# Walking a nanobody across a proline-rich surface

Proline was the signature residue of this site on a bacterial DUF3253 domain-containing protein. Its rigid ring recurred along the loops of a surface that also included a helix and a charged tail.

Target sequence: MTGPHAQAVYLSAMTPTDEEIAQMLLQLARSRGPGKTFCPSEAARALTSDWRPLMPRIRDVAAALPLIATQKGIPVDPVNARGPIRLRLAPDPDQGRRASRG

Starting nanobody: EVQLVESGGGLVQPGGSLRLSCAASGFTLSFYYMSWVRQAPGKGLEWIGYINLEGKASYNPSLKSLVTISRDNSKNTLYLQMNSLRAEDTATYYCAKEVFITRGGGYGYYMDYWGQGTTVTVSS

Backbone model:
């Protein structure tokens, strides 16, 4: 009842939460500043050493945040786009872009 | 589960002031743009303003002199301060969480979750 089960519990405790991922992504986006991009893997690497398995979750969390994902400068869906993407902080809303104006 | 609960509405006399609260749960309020919207009886929705990730607010120009949006991140709560209230400010007031969506070649903000609203009545 000892030994092999302790390793599974330890590995689970090192996995970042969606909130930790969101905080790292927004911190990176803010530190770059408006109009500057970063690679999503930069967030994964900052959160854990075994970062490659985290990449799908990074993209899922980014899709829910005010971040623009691009490929070759063109906005894309960060979840469904194939290949590398770049992220940057989305611009603040203005009246011409809001769907909810009555 | 994402929830937004507005409170602080009620009856107020013309010229009065009122502070509305929007308690958020199930998400971190400061990770998203948050908006206040109102609907007067028999009328459409009127956007009041939003607060950005850094805590800076932007307002509907017609309401800018009357309202202040703020938040308290430690309480996960959004506020709307209203001053110099008039009868035309009678409405149900809602807070809303914004979601940012990117689709091929474009992007936009939408309000994906709304509170149930709190009613403000301005009457003599």
């Amino acid at each position: 009842m000892t030994g092999p089960h302790a390793q599974a519990v330890y590995l689970s405790a090192m996995t970042p939460t969606d909130e930790e991922i969101a905080q790292m992504l927004l911190q990176l986006a803010r530190s770059r500043g408006p109009g500057k991009t970063f690679c999503p893997s930069e967030a994964a690497r900052a959160l854990t050493s075994d970062w490659r398995p985290l990449m799908p979750r990074i993209r899922d969390v980014a899709a829910a945040l005010p971040l623009i994902a691009t490929q070759k400068g063109i906005p894309v869906d960060p979840v469904n786009a194939r290949g590398p993407i770049r992220l940057r902080l989305a611009p603040d809303p203005d009246q011409g872009r809001r769907a909810s104006r009555g | 589960e994402v929830q937004l609960v507005e409170s602080g509405g009620g009856l107020v006399q013309p010229g009065g002031s009122l502070r509305l609260s929007c308690a958020a749960s199930g998400f971190t309020l400061s990770f998203y743009y948050m908006s206040w919207v109102r609907q007067a009886p028999g009328k459409g929705l009127e956007w009041i303003g939003y607060i950005n990730l850094e805590g800076k607010a932007s307002y509907n120009p017609s309401l800018k002199s009357l309202v202040t949006i703020s938040r308290d991140n430690s309480k996960n709560t959004l506020y709307l301060q209203m001053n110099s209230l008039r009868a035309e400010d009678t409405a149900t007031y809602y807070c809303a969480k914004e979601v940012f969506i990117t689709r091929g070649g474009g992007y936009g903000y939408y309000m994906d979750y709304w509170g149930q609203g709190t009613t403000v009545t301005v009457s003599s």

All structures and binding effects described here were computed, and none was measured. Numbering is sequential along each chain and follows no antibody scheme. Every replacement was in the binder, and each mutant was compared with the incumbent, the best design up to that point.

## Mutant 1: T102Q

The change was T102Q, in CDR3, and the predicted verdict was neutral for binding. Threonine had rested against target P75 and V76. Glutamine instead touched target I68 and hydrogen-bonded to the backbone of A69 and V76, but binder G105 lost its backbone bond to P75. Gains and losses perhaps cancelled, and the start remained the incumbent.

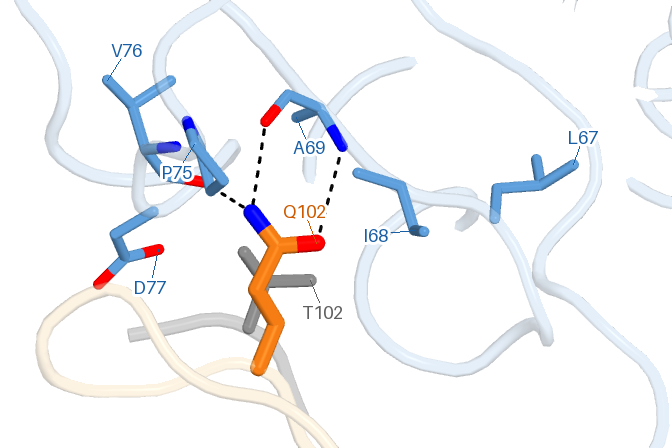
T102Q is shown near target I68, A69, P75 and V76, with the old side chain gray, the new one orange and the target blue. These views use one predicted model apiece and draw its polar contacts as dashes; the text counts only contacts that most of the models share.

## Mutant 2: T102Q, Y107G, Y109W

Basically, T102Q, Y107G and Y109W, all in CDR3, pushed predicted binding upward. Tryptophan kept tyrosine's contacts with target P66, P93 and the P91 backbone, adding A90 and a bond from its own backbone to R97. Q102 touched target P75, while glycine gave up Y107's packing against I68, P75 and P91. The larger ring at 109 may have outweighed that loss, though no replacement was isolated. All three entered the new incumbent.

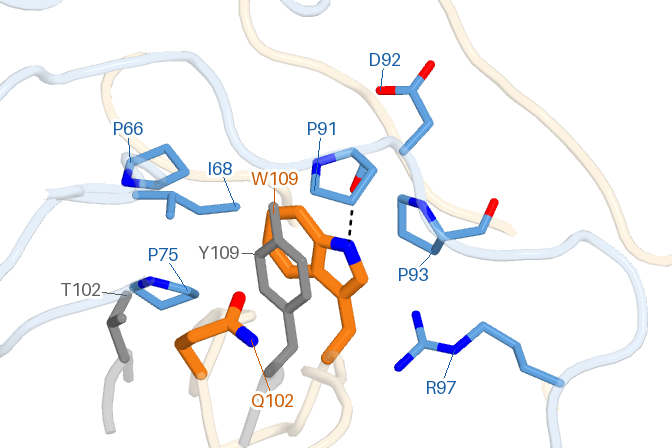
Y109W and T102Q are shown with target P66, P75, P91, P93 and R97.

## Mutant 3: Y50R, Q102T

As for Y50R and Q102T, the binder was predicted to bind about as well as before. In CDR2, Y50 had lain against target D92 and P93; arginine kept P93 and formed a salt bridge with D94. T102 added target V76 to P75. The binder shifted, however, and its Y33 lost target D92, possibly offsetting the new charge pair. The incumbent stood.

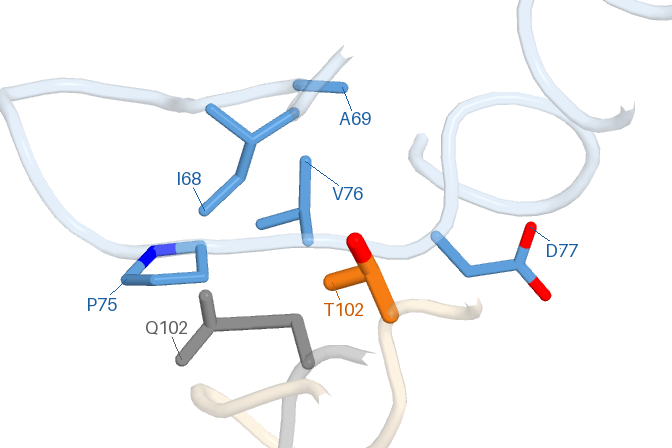
Q102T is shown beside target P75 and V76.

## Mutant 4: F31Y, Y59F, M111F

The changes were F31Y, Y59F and M111F, one in each CDR, and the computed verdict was destabilizing for binding. Y31 met the same target helix residues as F31: E19, A22, Q23 and L26. Position 59 still only grazed target Q95, while F111 pressed on R97 and A99, which methionine had merely brushed. These contacts did not explain the decline, and nothing was kept.

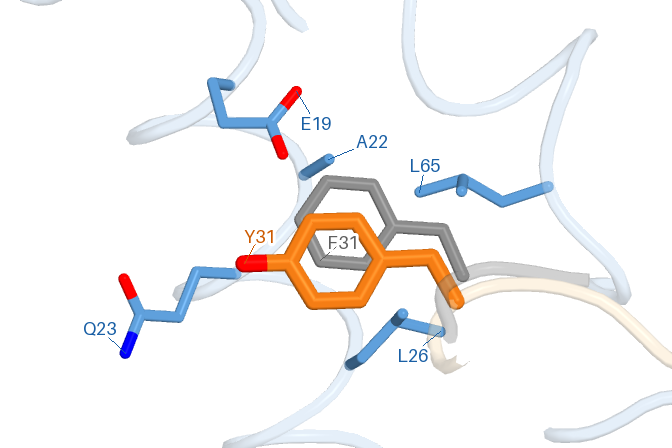
F31Y is shown against target E19, A22, Q23 and L26.

## Mutant 5: Y33N

Y33N, in CDR1, pushed predicted binding downward. Tyrosine had covered target P66, D92 and P93 and hydrogen-bonded to D92, whereas asparagine hardly reached the last two. Binder N52 picked up a bond to D92, but that apparently could not replace a ring lying against prolines. Y33 stayed.

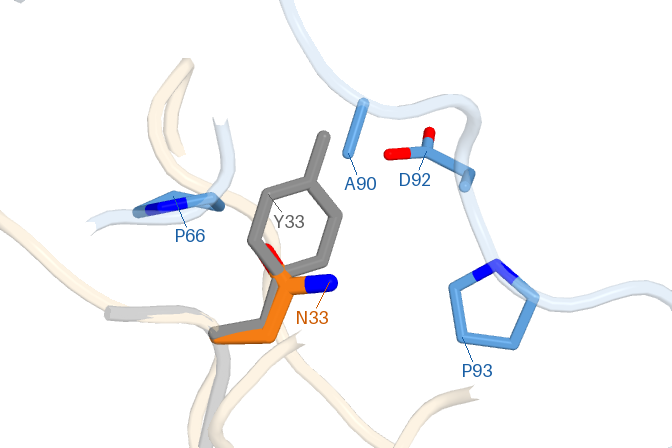
Y33N is shown with target P66, D92 and P93.

## Mutant 6: S35N

With S35N, in CDR1, the binder ended up binding far worse in the prediction. Serine had skimmed target R97, while asparagine hydrogen-bonded to R98. Binder W47 and E98 also switched from R97 to R98, and framework L45 lost target A99. The longer side chain may have drawn the tail into a poorer arrangement, so a new hydrogen bond was no guarantee. S35 stayed.

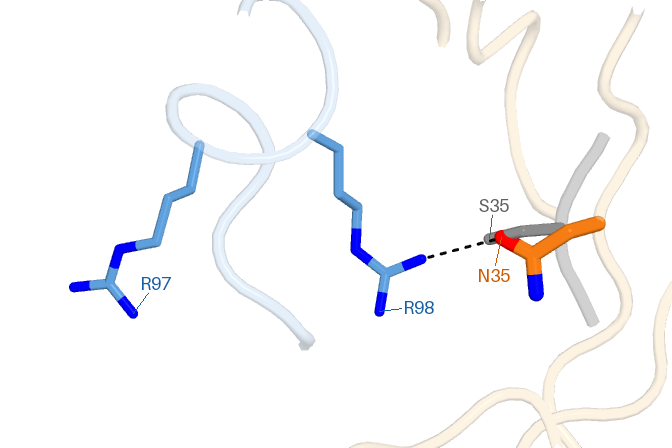
S35N is shown beside target R97 and R98.

## Mutant 7: Y50F, Q102F, W109Y

For Y50F, Q102F and W109Y, the predicted verdict was strongly destabilizing for binding. F50 preserved the packing against target D92 and P93, and F102 spread from P75 onto V76 and D77. Y109 held target P93 and the P91 backbone but lost P66, A90 and R97. Those losses were a plausible cause, although the blame could not be divided. The incumbent was unchanged.

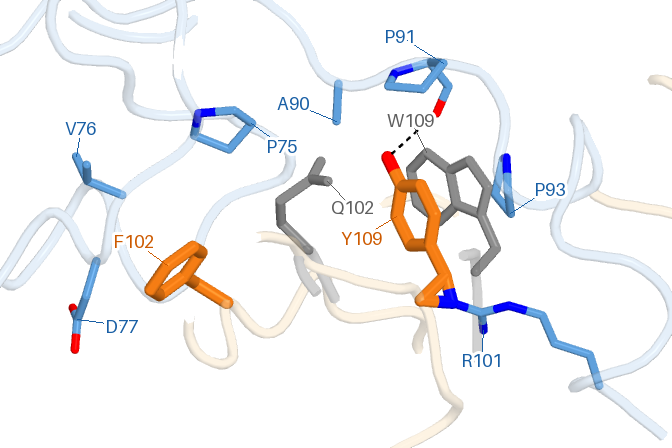
W109Y and Q102F are shown with target P75, V76, D77, P91 and P93.

## Mutant 8: T28N, F31T, F100I

Together, T28N, F31T and F100I pushed predicted binding sharply downward. T28 had only brushed target E19, but F31 had covered the helix, and F100, in CDR3, had sat against I68, A90 and P91. The mutant could not be placed reliably on the target, so its contacts were unknown. Removing both rings may have cost too much nonpolar surface, and the mutant was dropped.

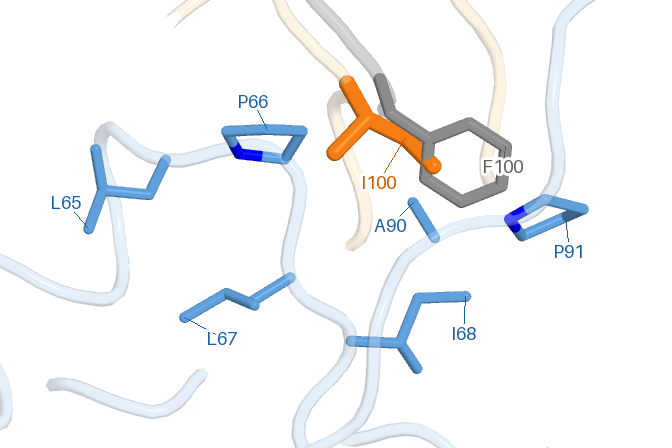
F100I is shown with target I68, A90 and P91.

## Mutant 9: Y50R, L53I

As for Y50R and L53I, both in CDR2, the binder was predicted to bind far worse. R50 left target D92 but still touched P93 and bonded to its backbone, with no salt bridge to D94 this time. Position 53 moved from target P66 to R30. Framework V37 and L45 both lost target A99, and L45 also lost S100, suggesting a loosened tail. Neither replacement was kept.

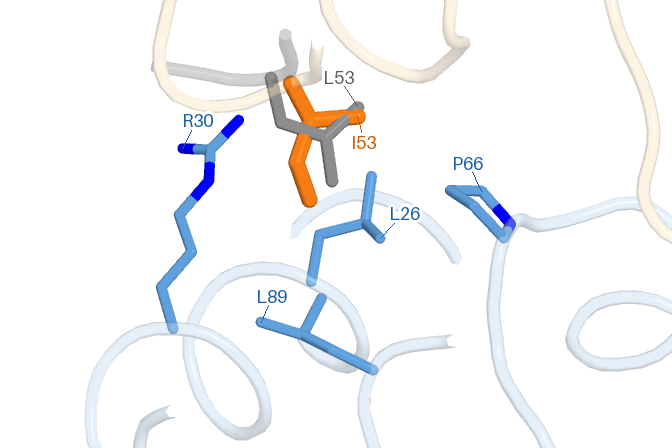
L53I is shown among target L26, R30 and P66.

## Mutant 10: Y50R, W109Y

The pair Y50R and W109Y was computed to be destabilizing for binding. R50 formed a salt bridge with target D94 but lay near R101, another positive charge. Y109 lost tryptophan's contacts with target P66, A90 and R97, and the binder shifted, its Y33 leaving P66 and D92. Repulsion and lost packing could both have contributed. The incumbent held.

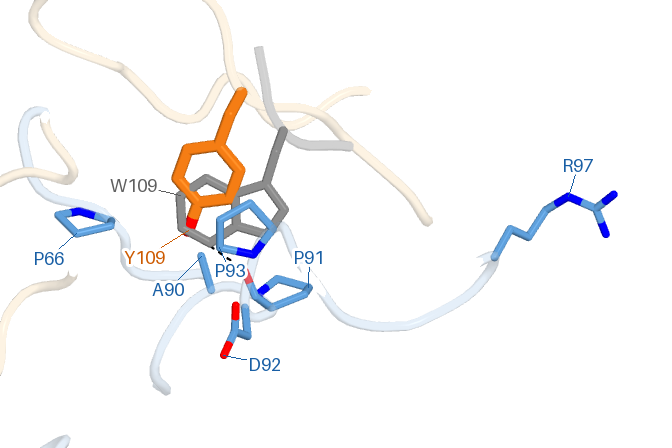
W109Y is shown with target P66, A90, P91 and P93.

## Mutant 11: G107Y

Basically, G107Y pushed predicted binding upward. Glycine had made no lasting contact, whereas the restored tyrosine leaned on target P75. Binder Q102 also gained packing against target I68 and A69 and a bond to the A69 backbone. Besides covering a proline, replacing flexible glycine may have steadied CDR3. This mutant became the incumbent, implying that mutant 2 had advanced despite Y107G.

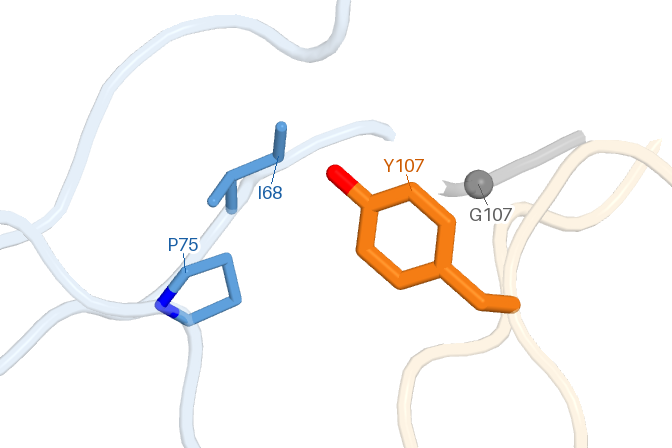
G107Y is shown beside target I68 and P75.

## Mutant 12: Y50F, E98W, W109L

With Y50F, E98W and W109L, the modelled binder ended up binding far worse. In the incumbent, Y50 had touched target D92 and P93, E98 in CDR3 had formed a salt bridge with R97, and W109 had spanned P66, A90 and P93. No trustworthy arrangement emerged for the mutant. Losing both a charge pair and the broad ring at 109 was a possible explanation, and the incumbent stayed.

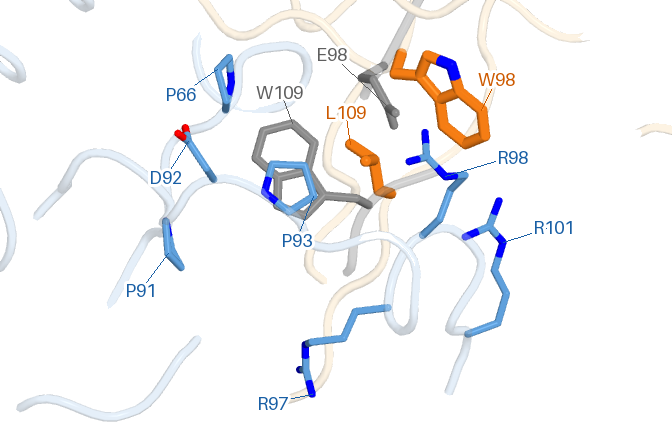
W109L and E98W are shown with target P66, P93, R97 and R98.

## Mutant 13: W109D

The change was W109D, and the predicted verdict was strongly destabilizing for binding. Aspartate formed salt bridges with target R97 and R98 but abandoned P66, A90, P93 and the P91 backbone. Charged groups must shed water to pair, and these pairs probably repaid less than the lost packing had. W109 stayed.

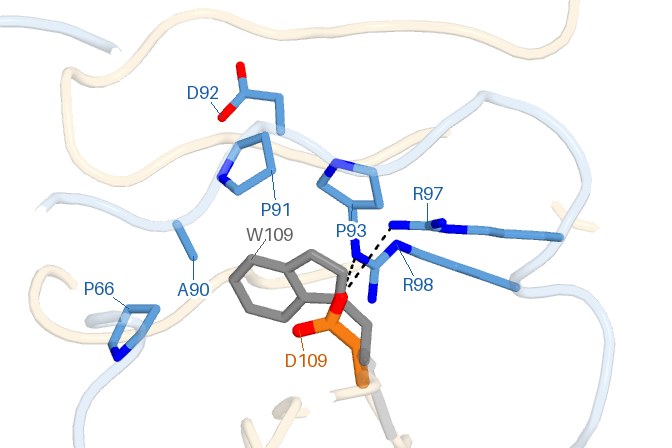
W109D is shown with target P66, P93, R97 and R98.

## Mutant 14: T28V, L53I

T28V and L53I together pushed predicted binding upward. In CDR1, valine exchanged threonine's hydrogen bond to target E19 for packing against it. Position 53 left target P66 for L26 and R30, so both branched, nonpolar side chains lay along the helix. Neither could be credited alone, and mutant 9 suggested that any benefit of L53I depended on its companions. Both entered the new incumbent.

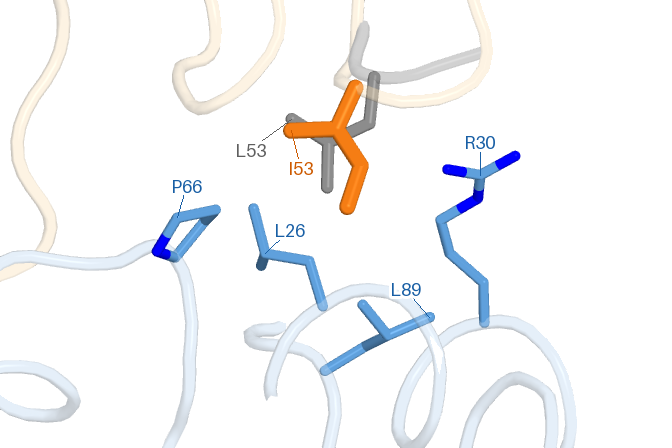
L53I is shown with target L26, R30, P66 and L89.

## Mutant 15: W109V

As for W109V, the binder was predicted to bind far worse. Valine scarcely reached target P93 and lost P66, A90 and the bond to the P91 backbone. Binder F100 picked up target P66 and P93 but let go of I68. Being nonpolar was apparently insufficient without reach or a hydrogen-bond donor. The incumbent remained.

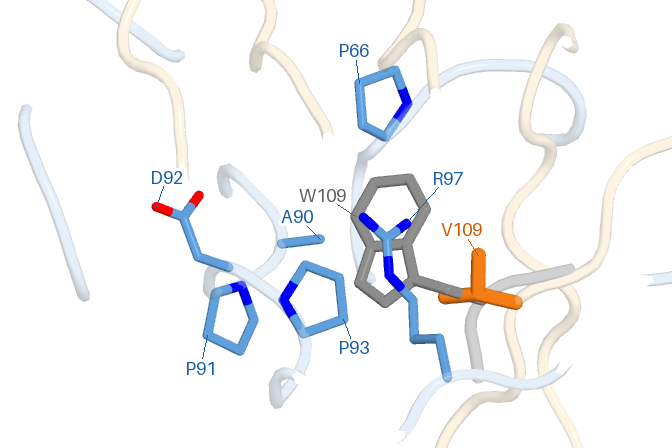
W109V is shown near target P66, A90, P91 and P93.

## Mutant 16: W109Y

For W109Y alone, the computed verdict was strongly destabilizing for binding. Tyrosine kept target P66, P93 and the P91 backbone bond but missed A90, while framework L45 and W47 lost target S100 and R97, respectively. This reversal isolated the value of tryptophan, whose fused rings probably filled the space more completely. W109 was retained.

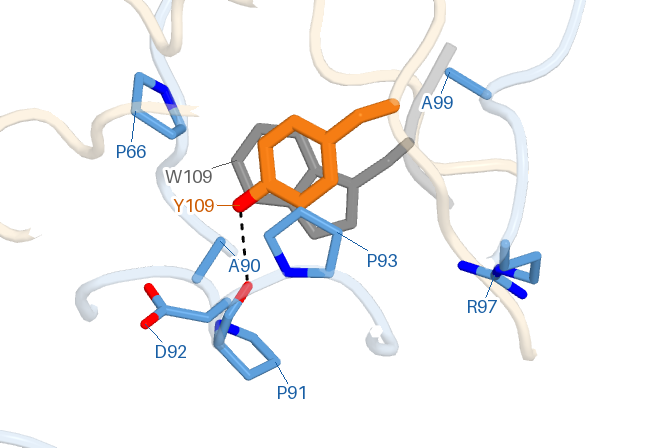
W109Y is shown among target P66, A90, P91, P93 and R97.

## What this target wanted from a binder

The best design was mutant 14, which differed from the start by T28V, L53I, T102Q and Y109W. It was predicted to bind far better than the start, with a confidently modelled interface.

Final sequence: EVQLVESGGGLVQPGGSLRLSCAASGFVLSFYYMSWVRQAPGKGLEWIGYINIEGKASYNPSLKSLVTISRDNSKNTLYLQMNSLRAEDTATYYCAKEVFIQRGGGYGWYMDYWGQGTTVTVSS

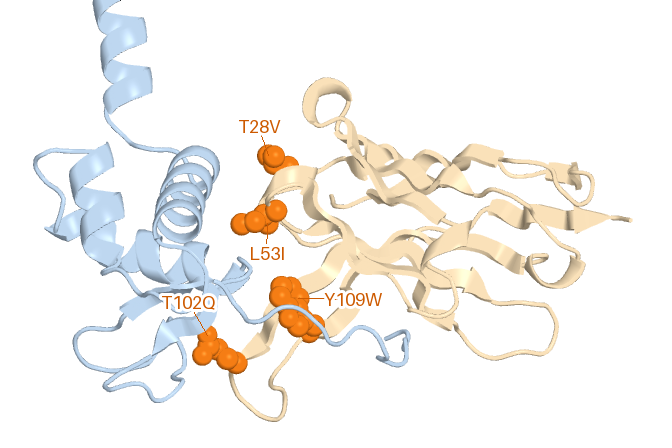
The final complex is shown with the target pale blue, the binder pale orange and the side chains that differ from the start as orange spheres.

The predictions favored aromatic rings against the target's prolines. The clearest case was tryptophan at binder position 109, spanning target P66, A90 and P93 while bonding to the P91 backbone. Single replacements also supported tyrosine at 33, against target P66, D92 and P93, and at 107, against P75. Binder Y50 and F100 extended this aromatic surface, though neither was changed alone.

Along the target helix, the favored design placed nonpolar V28, F31 and I53. At the tail, it kept a small serine at 35, paired its E98 with target R97, and added packing from framework V37, L45 and W47. Position 102 accepted either threonine or glutamine.

The predictions argued against a smaller or charged residue at 109, asparagine at 33 or 35, glycine at 107 and, less directly, stripping the rings from 31 and 100. New salt bridges or hydrogen bonds brought no predicted gain when they came at the expense of the packing at 33 or 109.